Target, ribonuclease VapC: MRAFLDSNILAYAFGIDPRSATAFKLVEDGGVISTQSLNELANVPRRKHRLAWDDVRRAVRDVIVRCPAIITLTVDLHHLGLRLADRYTLSVYDGMIAAAAVIGGCDTLYSEDMHHGLVIDGRVRILDPFAPV

Starting design, an 84-residue minibinder: MEKIIEFEGTASASISEGPFGFMAYLENNKLIDYDGKEYKITEAKLIKKMEDGLYLFKVKFEGKDKEYYILVYVKDDFKFKEVQ

Predicted complex (target, then binder):
Amino acid sequence: MRAFLDSNILAYAFGIDPRSATAFKLVEDGGVISTQSLNELANVPRRKHRLAWDDVRRAVRDVIVRCPAIITLTVDLHHLGLRLADRYTLSVYDGMIAAAAVIGGCDTLYSEDMHHGLVIDGRVRILDPFAPV
Amino acid sequence: MEKIIEFEGTASASISEGPFGFMAYLENNKLIDYDGKEYKITEAKLIKKMEDGLYLFKVKFEGKDKEYYILVYVKDDFKFKEVQ
């Protein structure tokens, strides 16, 4: 019902990659994201910084319009994120994403890079939206 | 003779441009970005129909020379047809 979107999902939604159709549908359905998701979207490598910054701002703004439920990274979220990273052997960044999904009340976390099928604290199921089913 | 696709209704669209692109509302033959800027579609070709109401088109906009790929997601009353 309520799905959290990892930053890779947001990035795919703008391209014409094979994964872009699925990603755009998830963004248009209005998933939950975090300020960490926006940070990672904005952290795309660029050769021409000035032009890249205008493109980055537009992409971030467009995502905010489509996904207005945005979880702010707080100290309490960070504490939870480290605890989840320890418990489930996640990276620090993945722990923060998992914590944001938990705090956002999500039952699904869409991510290409995390363990497909892992259930965080019996509450949030991690799914790779591009995996064959 | 070129086939012209006429769009009718509303949908959401993602437009590929440069390293990212932008998102917009599609109303009939017009895209409206989130700044309210309008792009009138003058030519359209269906490239691929996907599952779950997703379509890939190649389009031209009025006053622009190049072609754009747009990904259209239909949730409501939206349709398209070939016209001459």
């Amino acid at each position: 019902m309520r799905a959290f979107l990892d930053s890779n999902i947001l990035a795919y939604a703008f391209g014409i990659d094979p994964r872009s159709a699925t990603a755009f549908k998830l963004v248009e359905d209005g998933g939950v994201i975090s300020t960490q998701s926006l940070n990672e979207l904005a952290n795309v490598p660029r050769r021409k910084h000035r032009l890249a910054w205008d493109d980055v701002r537009r992409a971030v703004r467009d995502v905010i319009v489509r996904c207005p439920a945005i979880i702010t990274l707080t100290v309490d979220l960070h504490h939870l994120g480290l605890r989840l990273a320890d418990r489930y052997t996640l990276s620090v960044y993945d722990g923060m994403i998992a914590a944001a999904a938990v705090i956002g009340g999500c039952d699904t976390l869409y991510s290409e890079d995390m363990h497909h099928g892992l259930v965080i604290d019996g509450r949030v199921r991690i799914l790779d939206p591009f995996a064959p089913v | 003779m070129e086939k012209i696709i006429e769009f009718e209704g509303t949908a959401s669209a993602s437009i590929s441009e440069g390293p990212f692109g932008f998102m917009a509302y599609l109303e009939n033959n017009k895209l409206i970005d989130y700044d309210g800027k309008e792009y009138k579609i003058t030519e359209a070709k269906l490239i691929k129909k996907m599952e779950d109401g997703l379509y890939l088109f190649k389009v031209k906009f009025e006053g622009k020379d190049k072609e754009y790929y747009i990904l259209v997601y239909v949730k409501d009353d939206f349709k398209f047809k070939e016209v001459q």

The site on VapC was mostly helical. Its hydrophobic portion included A13, F14, A21, F24 and the loop residue I16, with K25, E28 and D29 forming a charged edge. Another helical stretch of the target presented R58, R61, D62, V65 and R66. The starting binder met these surfaces with side chains from its β-strands and their connecting loops. All structures and effects described here come from computational prediction of the complex, and none was measured.

In round 1, S14V+L54F improved predicted binding and became the parent sequence. On binder strand 2, S14 had hydrogen-bonded to the backbone of target A13 and touched F24; valine gave up the bond and lay against target F14 and F24. On strand 7, F54 kept the leucine's contacts with target A21 and K25 and also reached F24. Fuller nonpolar coverage of the target's aromatic rings is a plausible cause, although neither substitution was tested alone.

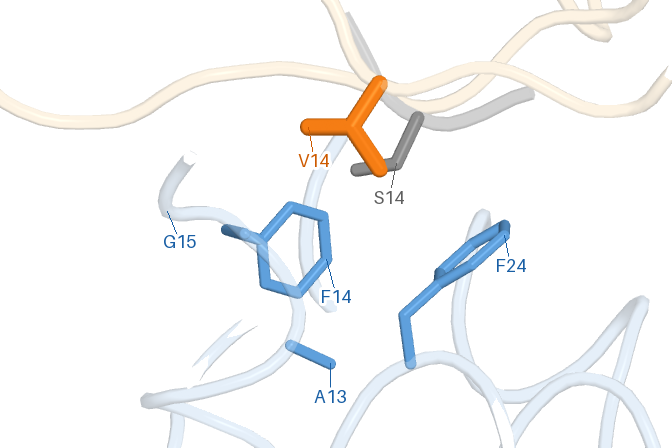
Binder substitution S14V beside target A13, F14, G15 and F24, with the old side chain gray, the new one orange and target residues blue. Dashes in these pictures mark polar contacts in a single prediction; the text counts only contacts that most of the models share.

Round 2 tested F20L, which left predicted binding essentially unchanged, and the parent sequence was kept. The phenylalanine in this binder loop had rested on target F14, L51 and A59. Leucine reached the same residues as well as P45, suggesting that an aliphatic side chain can serve this hydrophobic patch about as well as a ring.

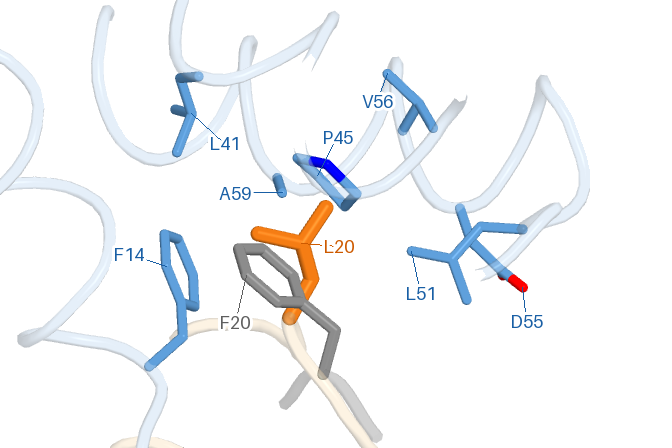
Binder substitution F20L among target residues including F14, P45, L51 and A59.

Y25I, in round 3, ranked far lower and was discarded. Y25, on binder strand 3, had made no persistent contact with the target, yet the isoleucine variant could not be placed on VapC with confidence. Interface contacts do not explain this. The tyrosine may support the binder's own fold or position neighboring side chains.

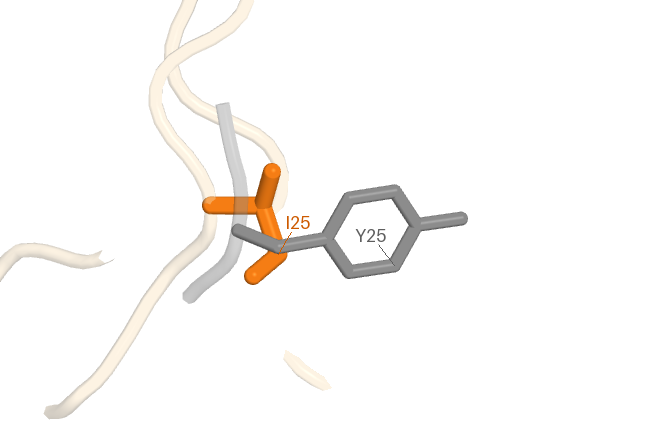
Binder substitution Y25I, with no target residue near enough to be drawn.

With Y34Q in round 4, predicted binding was weaker, so tyrosine was retained. From its binder loop, Y34 had lain across target D62, V65 and R66 and formed a hydrogen bond to R66. Glutamine still met D62 and V65 but lost the arginine altogether. A broad, rigid ring probably covers this helix surface better than a flexible amide side chain.

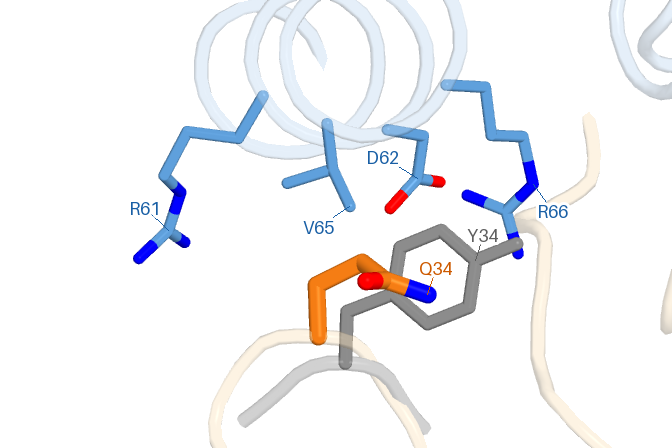
Binder substitution Y34Q next to target R61, D62, V65 and R66.

Round 5 introduced S16N, which ranked about level with the parent sequence and was not adopted. Both serine and asparagine at this strand 2 position touched target I16. A backbone hydrogen bond appeared between binder G21 and target F14, while binder M23 and L71 lost contact with target A13 and I16, respectively, with no evident net effect.

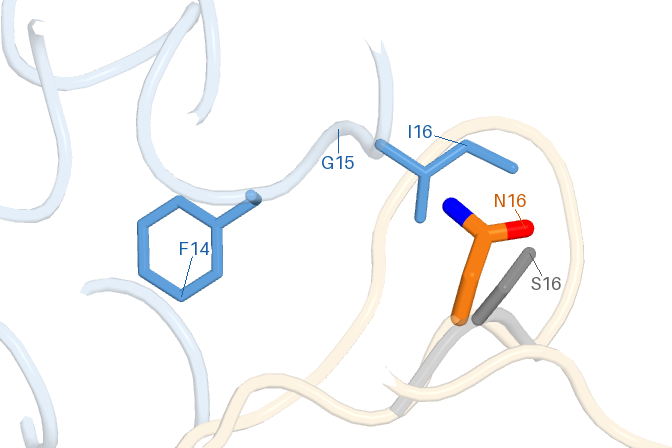
Binder substitution S16N alongside target F14, G15 and I16.

In round 6, M23H sharply reduced predicted binding and was rejected. M23, on binder strand 3, had spanned the site, with contacts to target A13, F14, F24 and D62 and a backbone hydrogen bond to D62. With histidine, no reliable arrangement of the complex emerged. Its rigid, more polar ring presumably fits poorly where a flexible thioether chain can settle among aromatic residues.

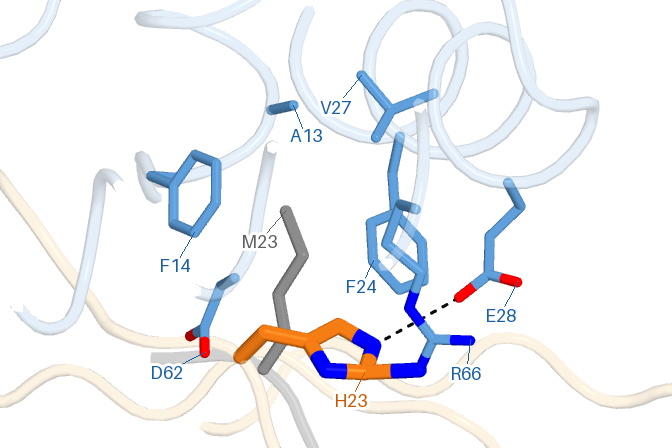
Binder substitution M23H amid target residues including A13, F14, F24 and D62.

The round 7 substitution, Y69L, made no appreciable difference to the ranking, and the parent sequence stood. Tyrosine and leucine on binder strand 8 each leaned on target I16, and no other contacts shifted. This nonpolar contact apparently required neither the ring nor its hydroxyl.

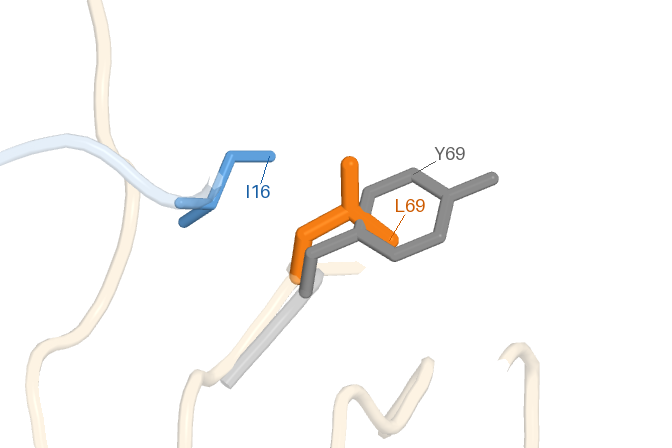
Binder substitution Y69L beside target I16.

P19Y ranked higher in round 8 and was carried forward. The proline in this binder loop had no lasting target contact, and tyrosine only grazed target F14, G15 and H49. Nearby, binder G21 gained a backbone hydrogen bond to target F14. Replacing proline may have let the loop settle more favorably, but the same bond had appeared in rounds 4 and 5 without a gain, so it is not a sufficient explanation.

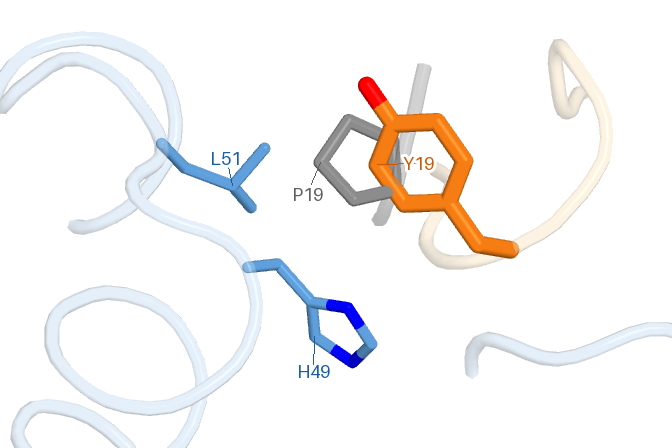
Binder substitution P19Y near target H49 and L51.

Round 9 examined F54M, which ranked worse and was set aside. Methionine on binder strand 7 preserved the contacts with target A21 and F24 but not the one with K25. A salt bridge gained between binder K75 and target D29 did not make up the difference. The flat phenyl ring seems better able to cover this helix face, including the aliphatic part of the lysine.

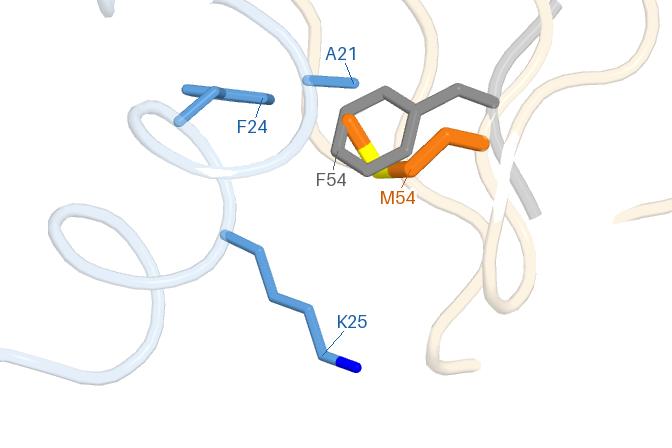
Binder substitution F54M facing target A21, F24 and K25.

In round 10, Y73R gave stronger predicted binding and entered the parent sequence. The tyrosine on binder strand 8 had rested against target F24, K25 and E28. Arginine maintained contact with F24 and K25 and formed salt bridges to E28 and D29. Pairing with these acidic residues appears to have outweighed the cost of placing a positive charge near target K25.

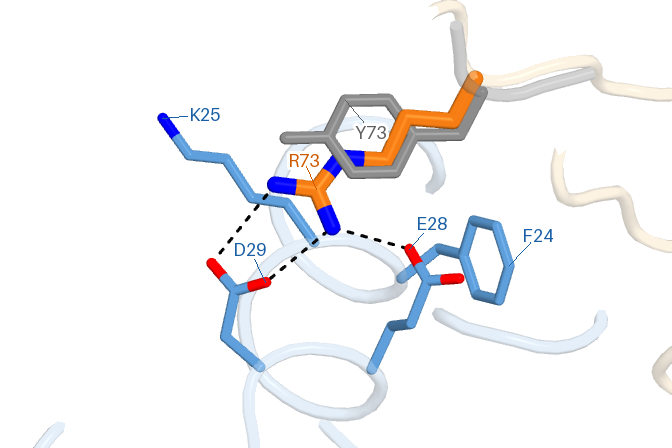
Binder substitution Y73R with target F24, K25, E28 and D29.

Predicted binding was reduced by D33E in round 11, and aspartate stayed. In the parent sequence, D33 on strand 4 only brushed target R58, whereas the longer glutamate formed a salt bridge with it. However, the adjacent binder residue Y34 lost its packing against target D62 and R66, and binder Y19 parted from target H49. The new ion pair may have come at the expense of more useful packing.

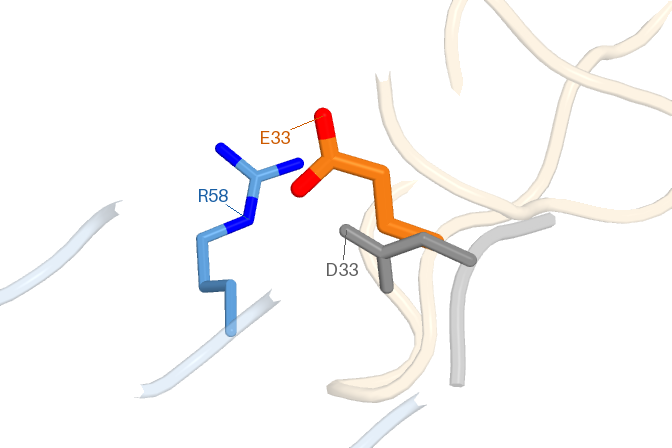
Binder substitution D33E opposite target R58.

Round 12 tested E38V, and the ranking hardly moved, so the substitution was not kept. Neither glutamate nor valine at this position on binder strand 5 engaged the target consistently. Binder Y19 picked up a contact with target P45, without apparent benefit.

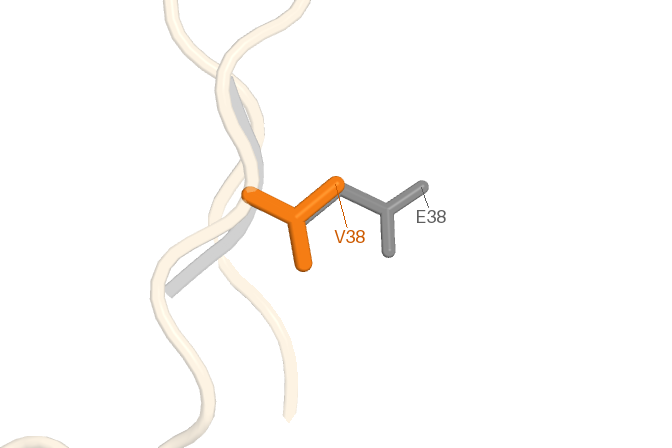
Binder substitution E38V, with no target residue within drawing distance.

The round 13 pair, D35Q+K75Y, ranked lower and was dropped. Both substitutions removed a charge from a binder loop. The salt bridge from D35 to target R61 dwindled to a marginal glutamine contact, and the one from K75 to target E28 became a tyrosine hydrogen bond. Lost charge complementarity is the likely cause, but its division between the two positions is unknown.

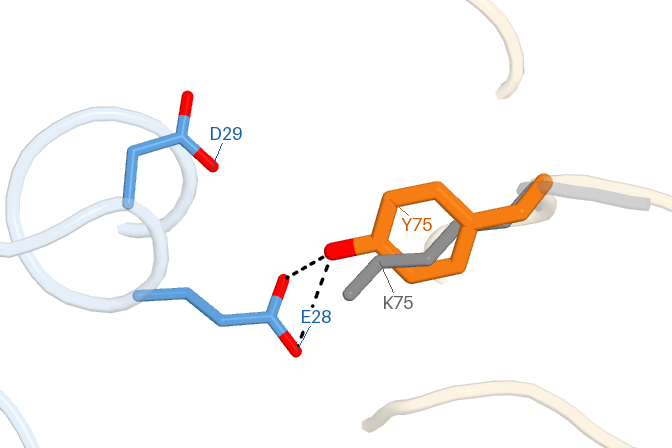
Binder substitution K75Y near target E28 and D29.

In round 14, S12N made predicted binding much weaker, and serine was retained. Like serine, asparagine on binder strand 2 touched target F24 and hydrogen-bonded to E28, but it also pressed against E28. Meanwhile, binder R73 lost its salt bridge to target D29, and binder Y19 lost contact with target H49. The larger amide may have crowded the charged network around E28, though the contacts only partly account for so large an effect.

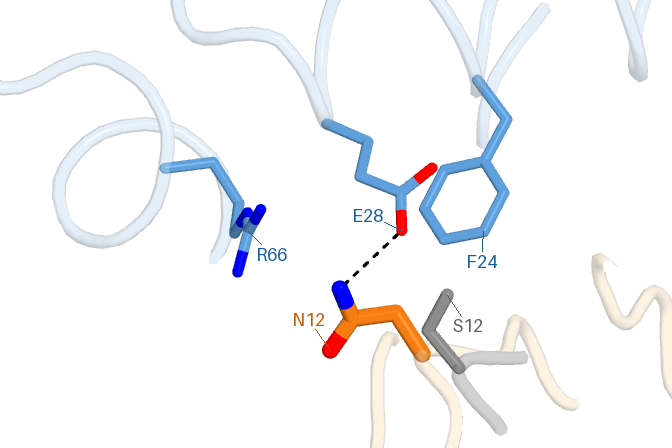
Binder substitution S12N with target F24, E28 and R66.

F54D ranked worse in round 15, leaving the parent sequence as it was. Where phenylalanine on binder strand 7 had covered target A21, F24 and K25, aspartate scarcely reached A21. A short, charged side chain offers little to a nonpolar surface, and this result, like that for methionine, is consistent with a need for broad coverage of the helix.

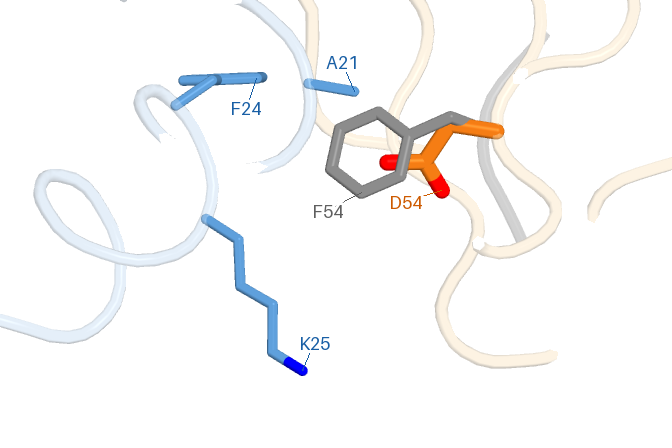
Binder substitution F54D facing target A21, F24 and K25.

Round 16 introduced Y19G, with predicted binding about the same, and tyrosine remained in place. Y19 had by then come to rest on target H49, whereas glycine made only glancing contact with target F14, G15 and H49. The neighboring binder F20 gained contacts with target V44 and H49. Because glycine did about as well as tyrosine in this loop, the gain in round 8 probably owed more to removing proline than to adding a ring.

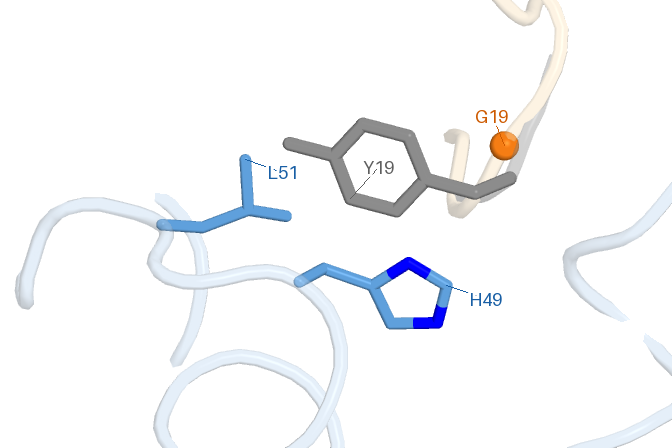
Binder substitution Y19G near target H49 and L51.

The best design overall carried S14V+P19Y+L54F+Y73R. It ranked far above the starting design, and its interface was predicted with confidence.

Final sequence: MEKIIEFEGTASAVISEGYFGFMAYLENNKLIDYDGKEYKITEAKLIKKMEDGFYLFKVKFEGKDKEYYILVRVKDDFKFKEVQ

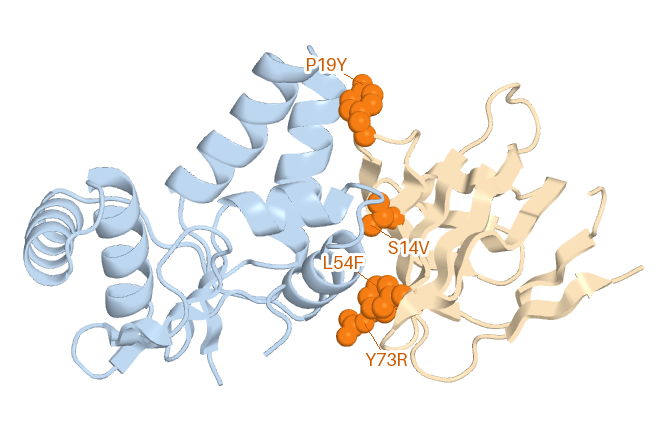
The whole final complex, with the target pale blue, the binder pale orange and the side chains that differ from the start shown as orange spheres.

The predictions favored a binder that covered target F14 and F24 with nonpolar side chains. Binder M23 lay against both, and an aromatic residue at position 54 spanned target A21, F24 and K25 better than methionine or aspartate. Binder V14 also met both rings, although its contribution was never isolated. Phenylalanine or leucine sufficed at binder position 20, and tyrosine or leucine at 69. At position 19, either tyrosine or glycine appeared preferable to proline.

Around this hydrophobic center, the predictions favored arginine at binder position 73 opposite target E28 and D29, a small hydrogen-bonding serine at 12, and tyrosine at 34 across target D62, V65 and R66. They also favored keeping the charges of binder D35 and K75, tested only together, opposite target R61 and E28. The substitutions most clearly expected to hurt were M23H, S12N and Y25I, the last despite lying outside the modelled contacts. Lengthening binder D33 to glutamate was also disfavored, suggesting that an added salt bridge is a poor trade when it disturbs the packing beside it.